# Antibody Fv design against a MarR family regulator

The target is a MarR family DNA-binding transcriptional regulator from Hyphomicrobiales, possibly a single domain.

Target sequence (residues unprefixed): MTSTPDDAAVSAWVALARAYRLAFATFEARLKAENLPPMAWYDALWELEKAGEAGLRPFELEQAMLFEQYNLSRLVERLARAGLVERCPCPEDRRGQVLSITAEGKATRARMWRVYGAALAETIGGRLDDGELRLLADLLRKLG

Starting Fv (heavy chain H:, light chain L:, each numbered sequentially): VH: QVQLQQWGAGLLKPSETLSLTCGVYGESFSDYLWSWVRQPPGKRLEWIGEIFHKRFTLYHPSLKSRVTISLDMSKNQFSLNLTSVTAADTAVYFCARVGLGPVVQLEPWGQGTLVTVSS VL: DIQMTQSPSFVSASVGDRVTITCRASQGIFSWLAWYQQKPGKAPKLVIYAASNLESGVPSRFSGSGSGTEFTLTISSLQPEDFATYYCQHGFIYISFGQGTKLEIK

Every structure and outcome here is a computed prediction, not a measurement.

## H:aspartate 31 to glycine

H:Asp31, in CDR-H1, grazes the target's Ala103. Predicted affinity for the glycine mutant goes down, and the starting design is kept. The model cannot place this mutant reliably. So faint a contact hardly explains the loss, though glycine may loosen the loop.

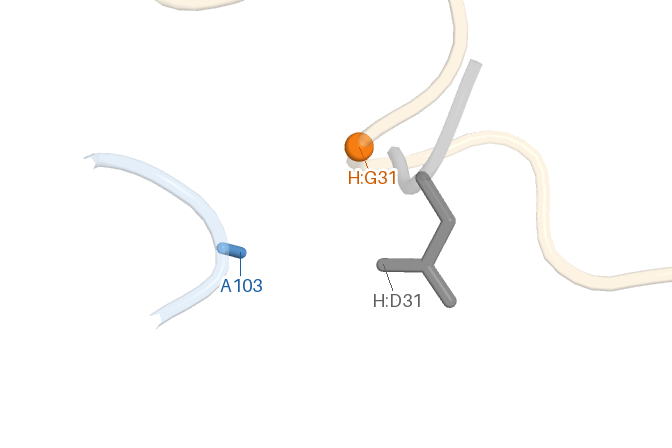
H:aspartate 31 to glycine near the target's Ala103, overlaid on the earlier pose, with the old side chain gray, the new one orange and target residues blue. These views use one predicted model apiece and draw its polar contacts as dashes; a bond that most other predictions lack is treated as absent in the text.

## L:isoleucine 93 to glycine

L:Ile93, in CDR-L3, rests against the target's Ala118 and hydrogen-bonds to Arg114 through its backbone. The computed verdict on glycine is detrimental, so the swap is dropped. No dependable pose emerges. Glycine removes the side chain and adds flexibility, which may unsettle those backbone bonds.

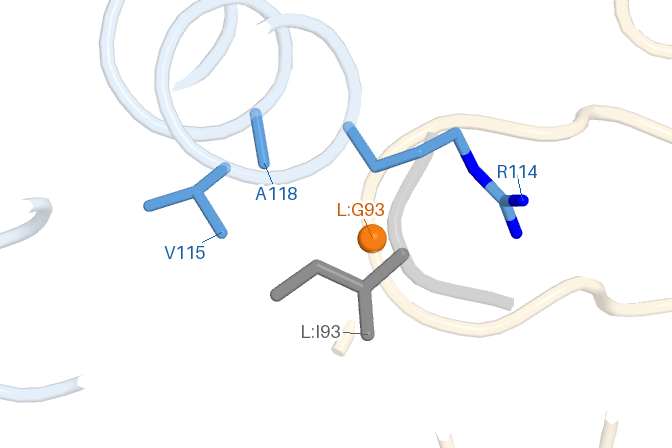
L:isoleucine 93 to glycine with the target's Arg114, Val115 and Ala118.

## L:glycine 28 to leucine

L:Gly28, in CDR-L1, lies just within reach of the target's Ala121, Gly125 and Gly126. Against the best design so far, leucine is predicted to make a poorer binder and is set aside. The binding pose is uncertain. There may be too little room for leucine, or the loop may need a backbone shape that favors glycine.

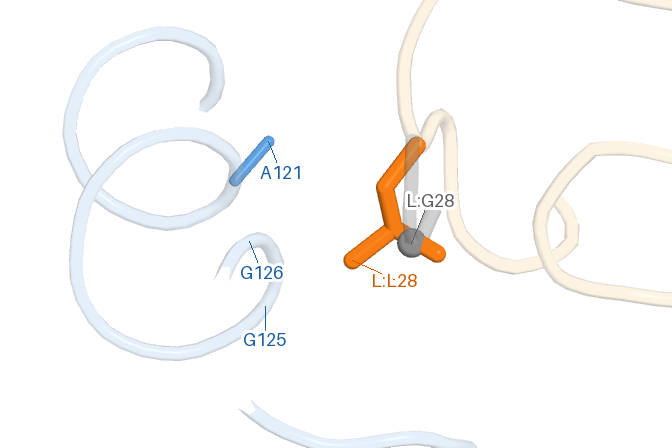
L:glycine 28 to leucine with the target's Ala121, Gly125 and Gly126.

## H:histidine 53 to serine, H:phenylalanine 56 to methionine, H:leucine 58 to tryptophan

In CDR-H2, H:His53 hydrogen-bonds to the target's Glu104, H:Phe56 leans on Arg111, and H:Leu58 brushes Arg114. Together the swaps are a probable improvement, and all three are carried forward.

H:Ser53 has no consistent partner here, H:Met56 lies along Glu104, Ala107 and Thr108, and H:Trp58 takes over Arg111. H:Phe52 moves from Ala110 toward Ala103 and Glu104, while H:Pro102 loses its packing against Trp113 and L:Ile93 loses a backbone bond to Arg114. Flexible methionine may follow the helix surface better than a rigid ring, but no swap can be credited alone.

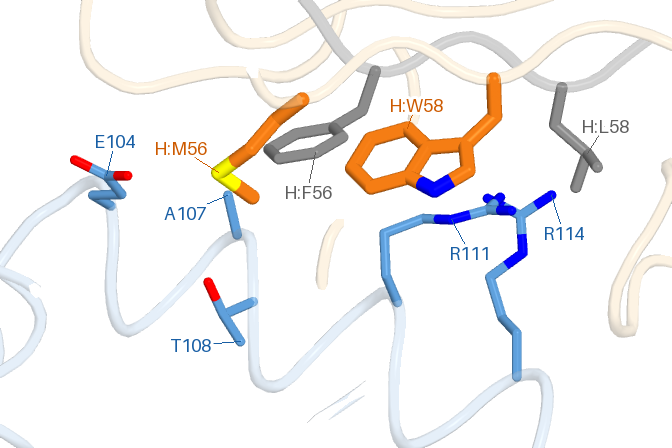
H:phenylalanine 56 to methionine and H:leucine 58 to tryptophan with the target's Glu104, Ala107, Thr108, Arg111 and Arg114.

## H:glutamate 50 to glutamine

H:Glu50, in CDR-H2, forms a salt bridge with the target's Arg114. The model suggests that glutamine leaves affinity far lower than before, so glutamate stays. The mutant has no trustworthy pose. Glutamine is similar in size but neutral, so the lost charge pairing probably matters in these surroundings, though it need not be essential in every design.

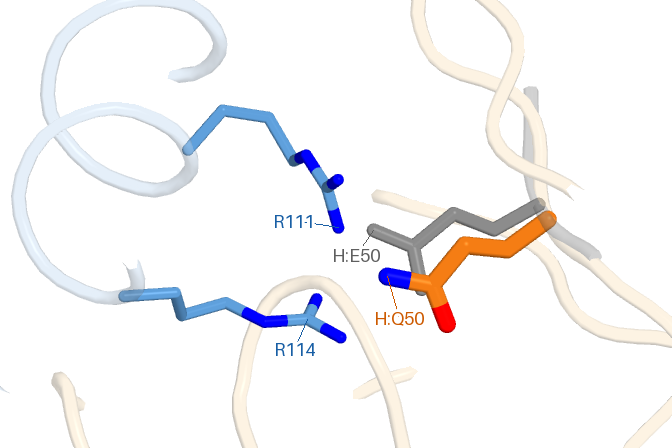
H:glutamate 50 to glutamine, overlaid on the earlier pose, with the target's Arg111 and Arg114.

## H:glutamate 50 to serine, H:proline 102 to valine, L:phenylalanine 92 to leucine

H:Glu50 pairs with the target's Arg114, and the backbone of H:Pro102, in CDR-H3, bonds to Trp113. L:Phe92, in CDR-L3, covers Gly117, Ala118 and Ala121 and makes a backbone bond to Arg114. Introduce these swaps and you get a steep decline in predicted binding, so none is kept. The model settles on no clear pose. Losing the salt bridge and the flat ring could both hurt, but the effects cannot be separated.

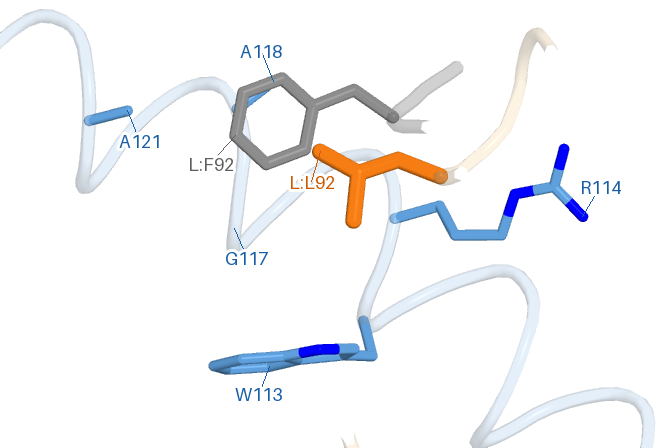
L:phenylalanine 92 to leucine, overlaid on the earlier pose, with the target's Trp113, Arg114, Gly117, Ala118 and Ala121.

## L:phenylalanine 30 to tryptophan

L:Phe30, in CDR-L1, sits against the target's Leu120, Ala121, Gly125 and Leu133. Predicted affinity for the tryptophan mutant falls, and phenylalanine stays. Tryptophan keeps Leu120 and Ala121 but loses Gly125 and Leu133, suggesting that the larger ring fits this nonpolar patch less well.

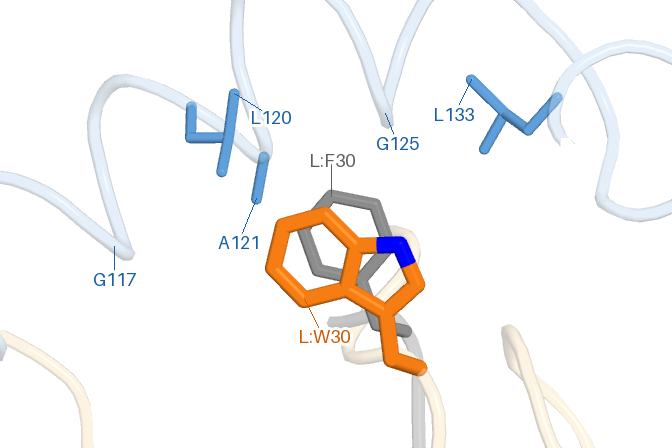
L:phenylalanine 30 to tryptophan with the target's Gly117, Leu120, Ala121, Gly125 and Leu133.

## H:tryptophan 58 to glutamine, H:proline 102 to leucine

H:Trp58 lies against the target's Arg111, and H:Pro102 holds Trp113 only by a backbone hydrogen bond. The computed verdict on this pair is beneficial, making it the best design so far.

H:Leu102 keeps that bond and nestles against Trp46 and Trp113. H:Gln58 only skims Arg111, while H:Phe52 shifts from Ala103, Glu104 and Ala107 to Ala110, Arg111 and Arg114. Leucine's hydrophobic reach toward the indole rings plausibly helps, although neither swap is tested alone.

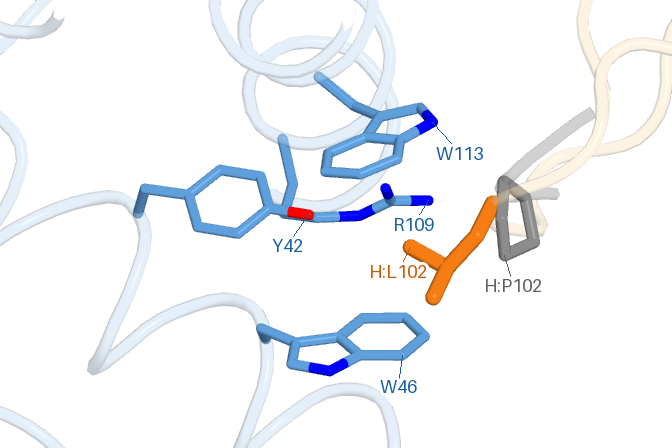
H:proline 102 to leucine with the target's Tyr42, Trp46, Arg109 and Trp113.

## H:glutamate 50 to aspartate, H:valine 98 to glutamine

H:Glu50 makes its salt bridge to the target's Arg114, which H:Val98, in CDR-H3, touches lightly. Against the best design so far, this mutant is predicted to be a poorer binder and is dropped.

H:Asp50 keeps the bridge and H:Gln98 remains marginal, while H:Phe52 slides back to Ala103, Glu104 and Ala107. The shorter acid may pull the interface out of register, or polar glutamine may disturb the base of CDR-H3.

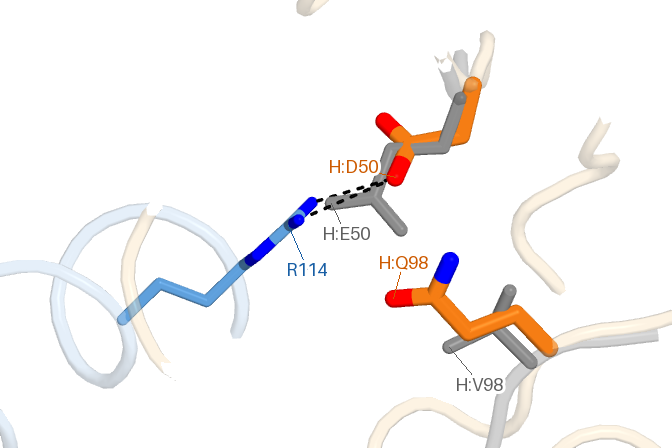
H:glutamate 50 to aspartate and H:valine 98 to glutamine with the target's Arg114.

## H:glutamate 50 to valine, H:leucine 102 to phenylalanine, L:isoleucine 93 to glutamine

H:Glu50 pairs with the target's Arg114, H:Leu102 meets Trp46 and Trp113, and L:Ile93 now touches Val115. The combination is a probable wash and is not adopted.

H:Val50 makes only a glancing contact with Arg114, and H:Phe102 preserves leucine's contacts. L:Gln93 hydrogen-bonds to Glu34 and, through its backbone, to Arg114. These bonds may offset the missing salt bridge, which appears dispensable in this combination.

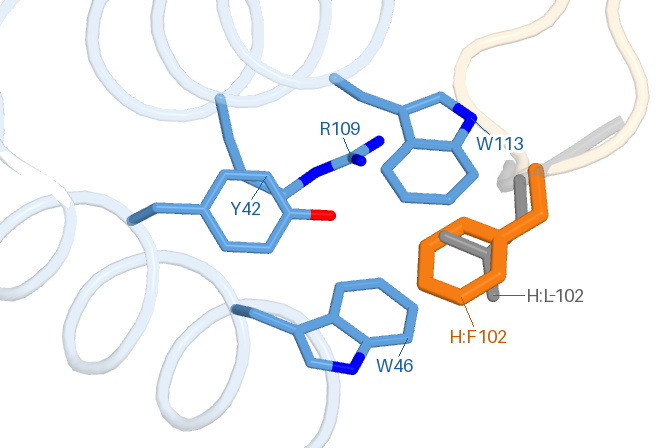
H:leucine 102 to phenylalanine with the target's Tyr42, Trp46, Arg109 and Trp113.

## H:phenylalanine 52 to threonine

H:Phe52, in CDR-H2, spreads over the target's Ala110, Arg111 and Arg114. The model suggests that threonine leaves affinity much lower, so the swap is rejected.

H:Thr52 makes no lasting contact, and H:Met56 loses Ala107. New contacts from H:Lys54 to Glu104 and H:Leu100 to Ala110 evidently do not compensate. A small polar side chain probably cannot replace a ring lying across alanine and the arginine stems.

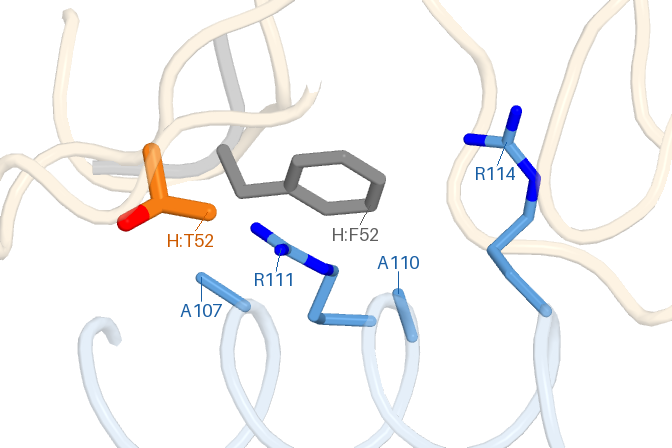
H:phenylalanine 52 to threonine with the target's Ala107, Ala110, Arg111 and Arg114.

## H:serine 30 to leucine, H:serine 53 to aspartate

H:Ser30, in CDR-H1, grazes the target's Ala103, and H:Ser53 by now hydrogen-bonds to Glu104. Make both swaps and you get a sharp drop in predicted binding, so both serines stay. The pose is unresolved. Aspartate would likely repel Glu104, though leucine's bulk may also contribute.

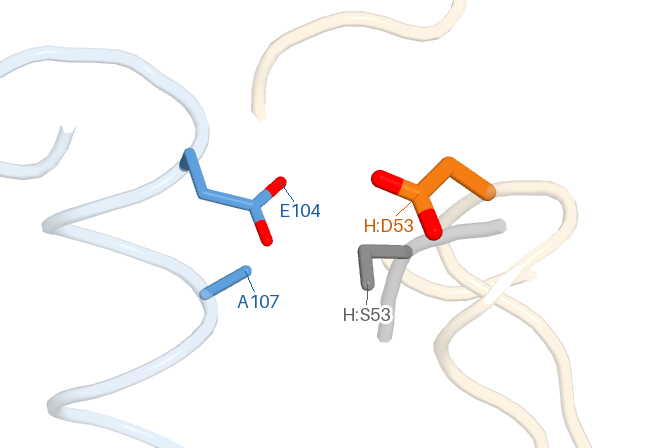
H:serine 53 to aspartate with the target's Glu104 and Ala107.

## H:glutamate 50 to proline, H:phenylalanine 52 to methionine

Both residues meet the target's Arg114, H:Glu50 through its salt bridge and H:Phe52 while also covering Ala110 and Arg111. Predicted affinity for this mutant goes far down, and it is discarded. No reliable complex is modelled. Proline may distort the strand as well as remove the charge, and methionine lacks the flat ring, so either could be responsible.

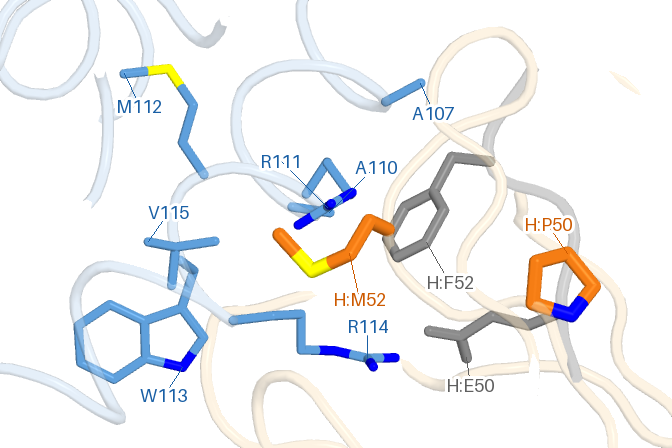
H:glutamate 50 to proline and H:phenylalanine 52 to methionine, overlaid on the earlier pose, with the target's Ala107 and Ala110 through Val115.

## H:valine 98 to isoleucine

H:Val98 has only slight contact with the target's Arg114. The computed verdict on isoleucine is beneficial, and it joins the best design so far.

H:Ile98 has no persistent target contact, and L:Trp32 loses its touch on Gly117. The contacts do not explain the gain. The slightly larger hydrophobic side chain may support CDR-H3 from within.

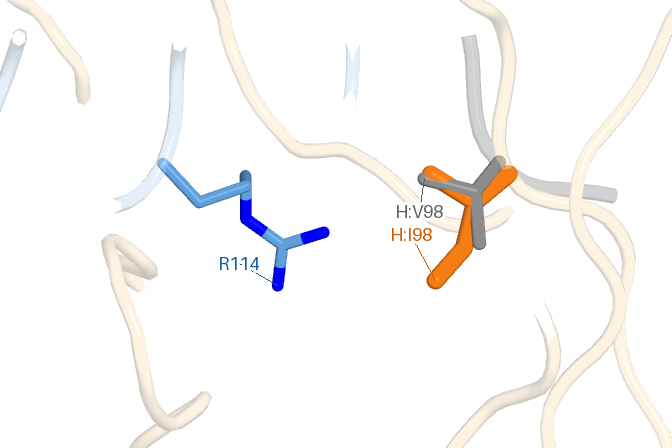
H:valine 98 to isoleucine with the target's Arg114.

## L:tryptophan 32 to asparagine

L:Trp32, in CDR-L1, rests on the target's Trp113. Against the best design so far, asparagine is predicted to make a better binder and is kept.

L:Asn32 itself holds no regular contact. L:Gln27, however, gains a hydrogen bond to the Ala118 backbone and lies against Glu122, and H:Met56 picks up Glu104. H:Val104 loses Arg114, and L:Phe30 loses Gly125 and Leu133. Removing the bulky ring may let the Fv settle differently along the helix.

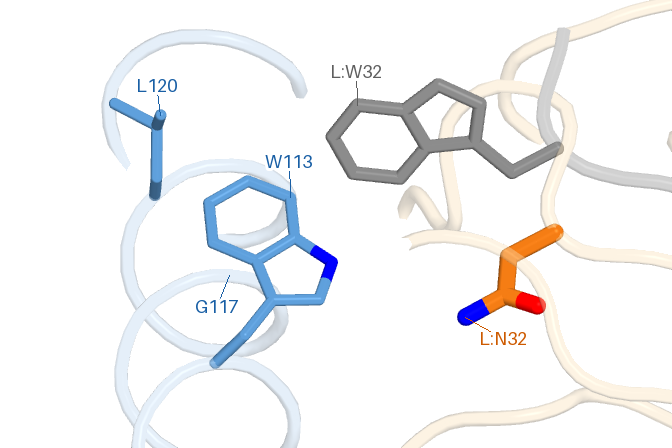
L:tryptophan 32 to asparagine with the target's Trp113, Gly117 and Leu120.

## The final design

The best design overall carries H:Ser53, H:Met56, H:Gln58, H:Ile98, H:Leu102 and L:Asn32. It is predicted to bind far better than the start, with a confidently modelled interface.

Final sequence: VH: QVQLQQWGAGLLKPSETLSLTCGVYGESFSDYLWSWVRQPPGKRLEWIGEIFSKRMTQYHPSLKSRVTISLDMSKNQFSLNLTSVTAADTAVYFCARIGLGLVVQLEPWGQGTLVTVSS VL: DIQMTQSPSFVSASVGDRVTITCRASQGIFSNLAWYQQKPGKAPKLVIYAASNLESGVPSRFSGSGSGTEFTLTISSLQPEDFATYYCQHGFIYISFGQGTKLEIK

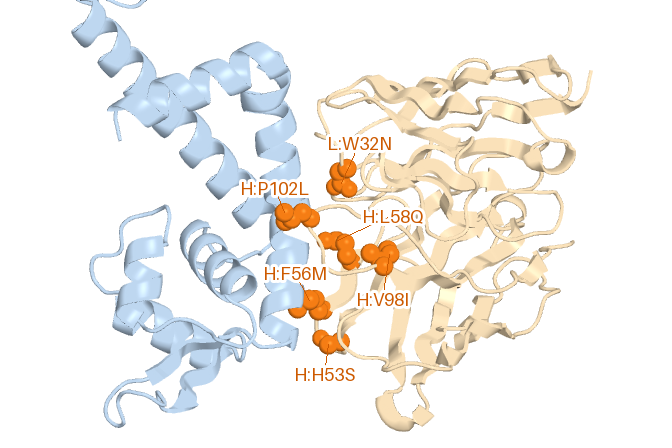
The whole final complex, with the target pale blue, the binder pale orange and side chains that differ from the start as orange spheres.

## What this target wants

The predictions favor a binder that follows the target's helical surface from Ala103 to Glu122 and surrounds Arg114. That arginine takes a salt bridge from H:Glu50, a backbone bond from L:Ile93, and side-chain contact from L:Phe92 and L:Ile95. Glutamate is the safest choice at H:50, although valine is tolerated alongside other swaps.

Nonpolar side chains carry much of the rest. The model favors phenylalanine at H:52, which ends up over Ala103, Glu104 and Ala107, and at L:30, against Leu120 and Ala121. Leucine at H:102, or possibly phenylalanine, suits Trp46 and Trp113. H:Met56 and H:Leu100 flank Ala107, and L:Phe92 covers Gly117 and Ala118. Neutral polar groups serve the acidic edges: H:Ser53 at Glu104, L:Tyr94 at Glu34 and the framework's L:Ser67 at Asp130.

Positions without direct contact also matter, with isoleucine preferred to valine at H:98 and asparagine to tryptophan at L:32. The predictions argue against glutamine at H:50, threonine at H:52, glycine at H:31 or L:93, extra bulk at L:28 or L:30 and, less certainly, an acid facing Glu104.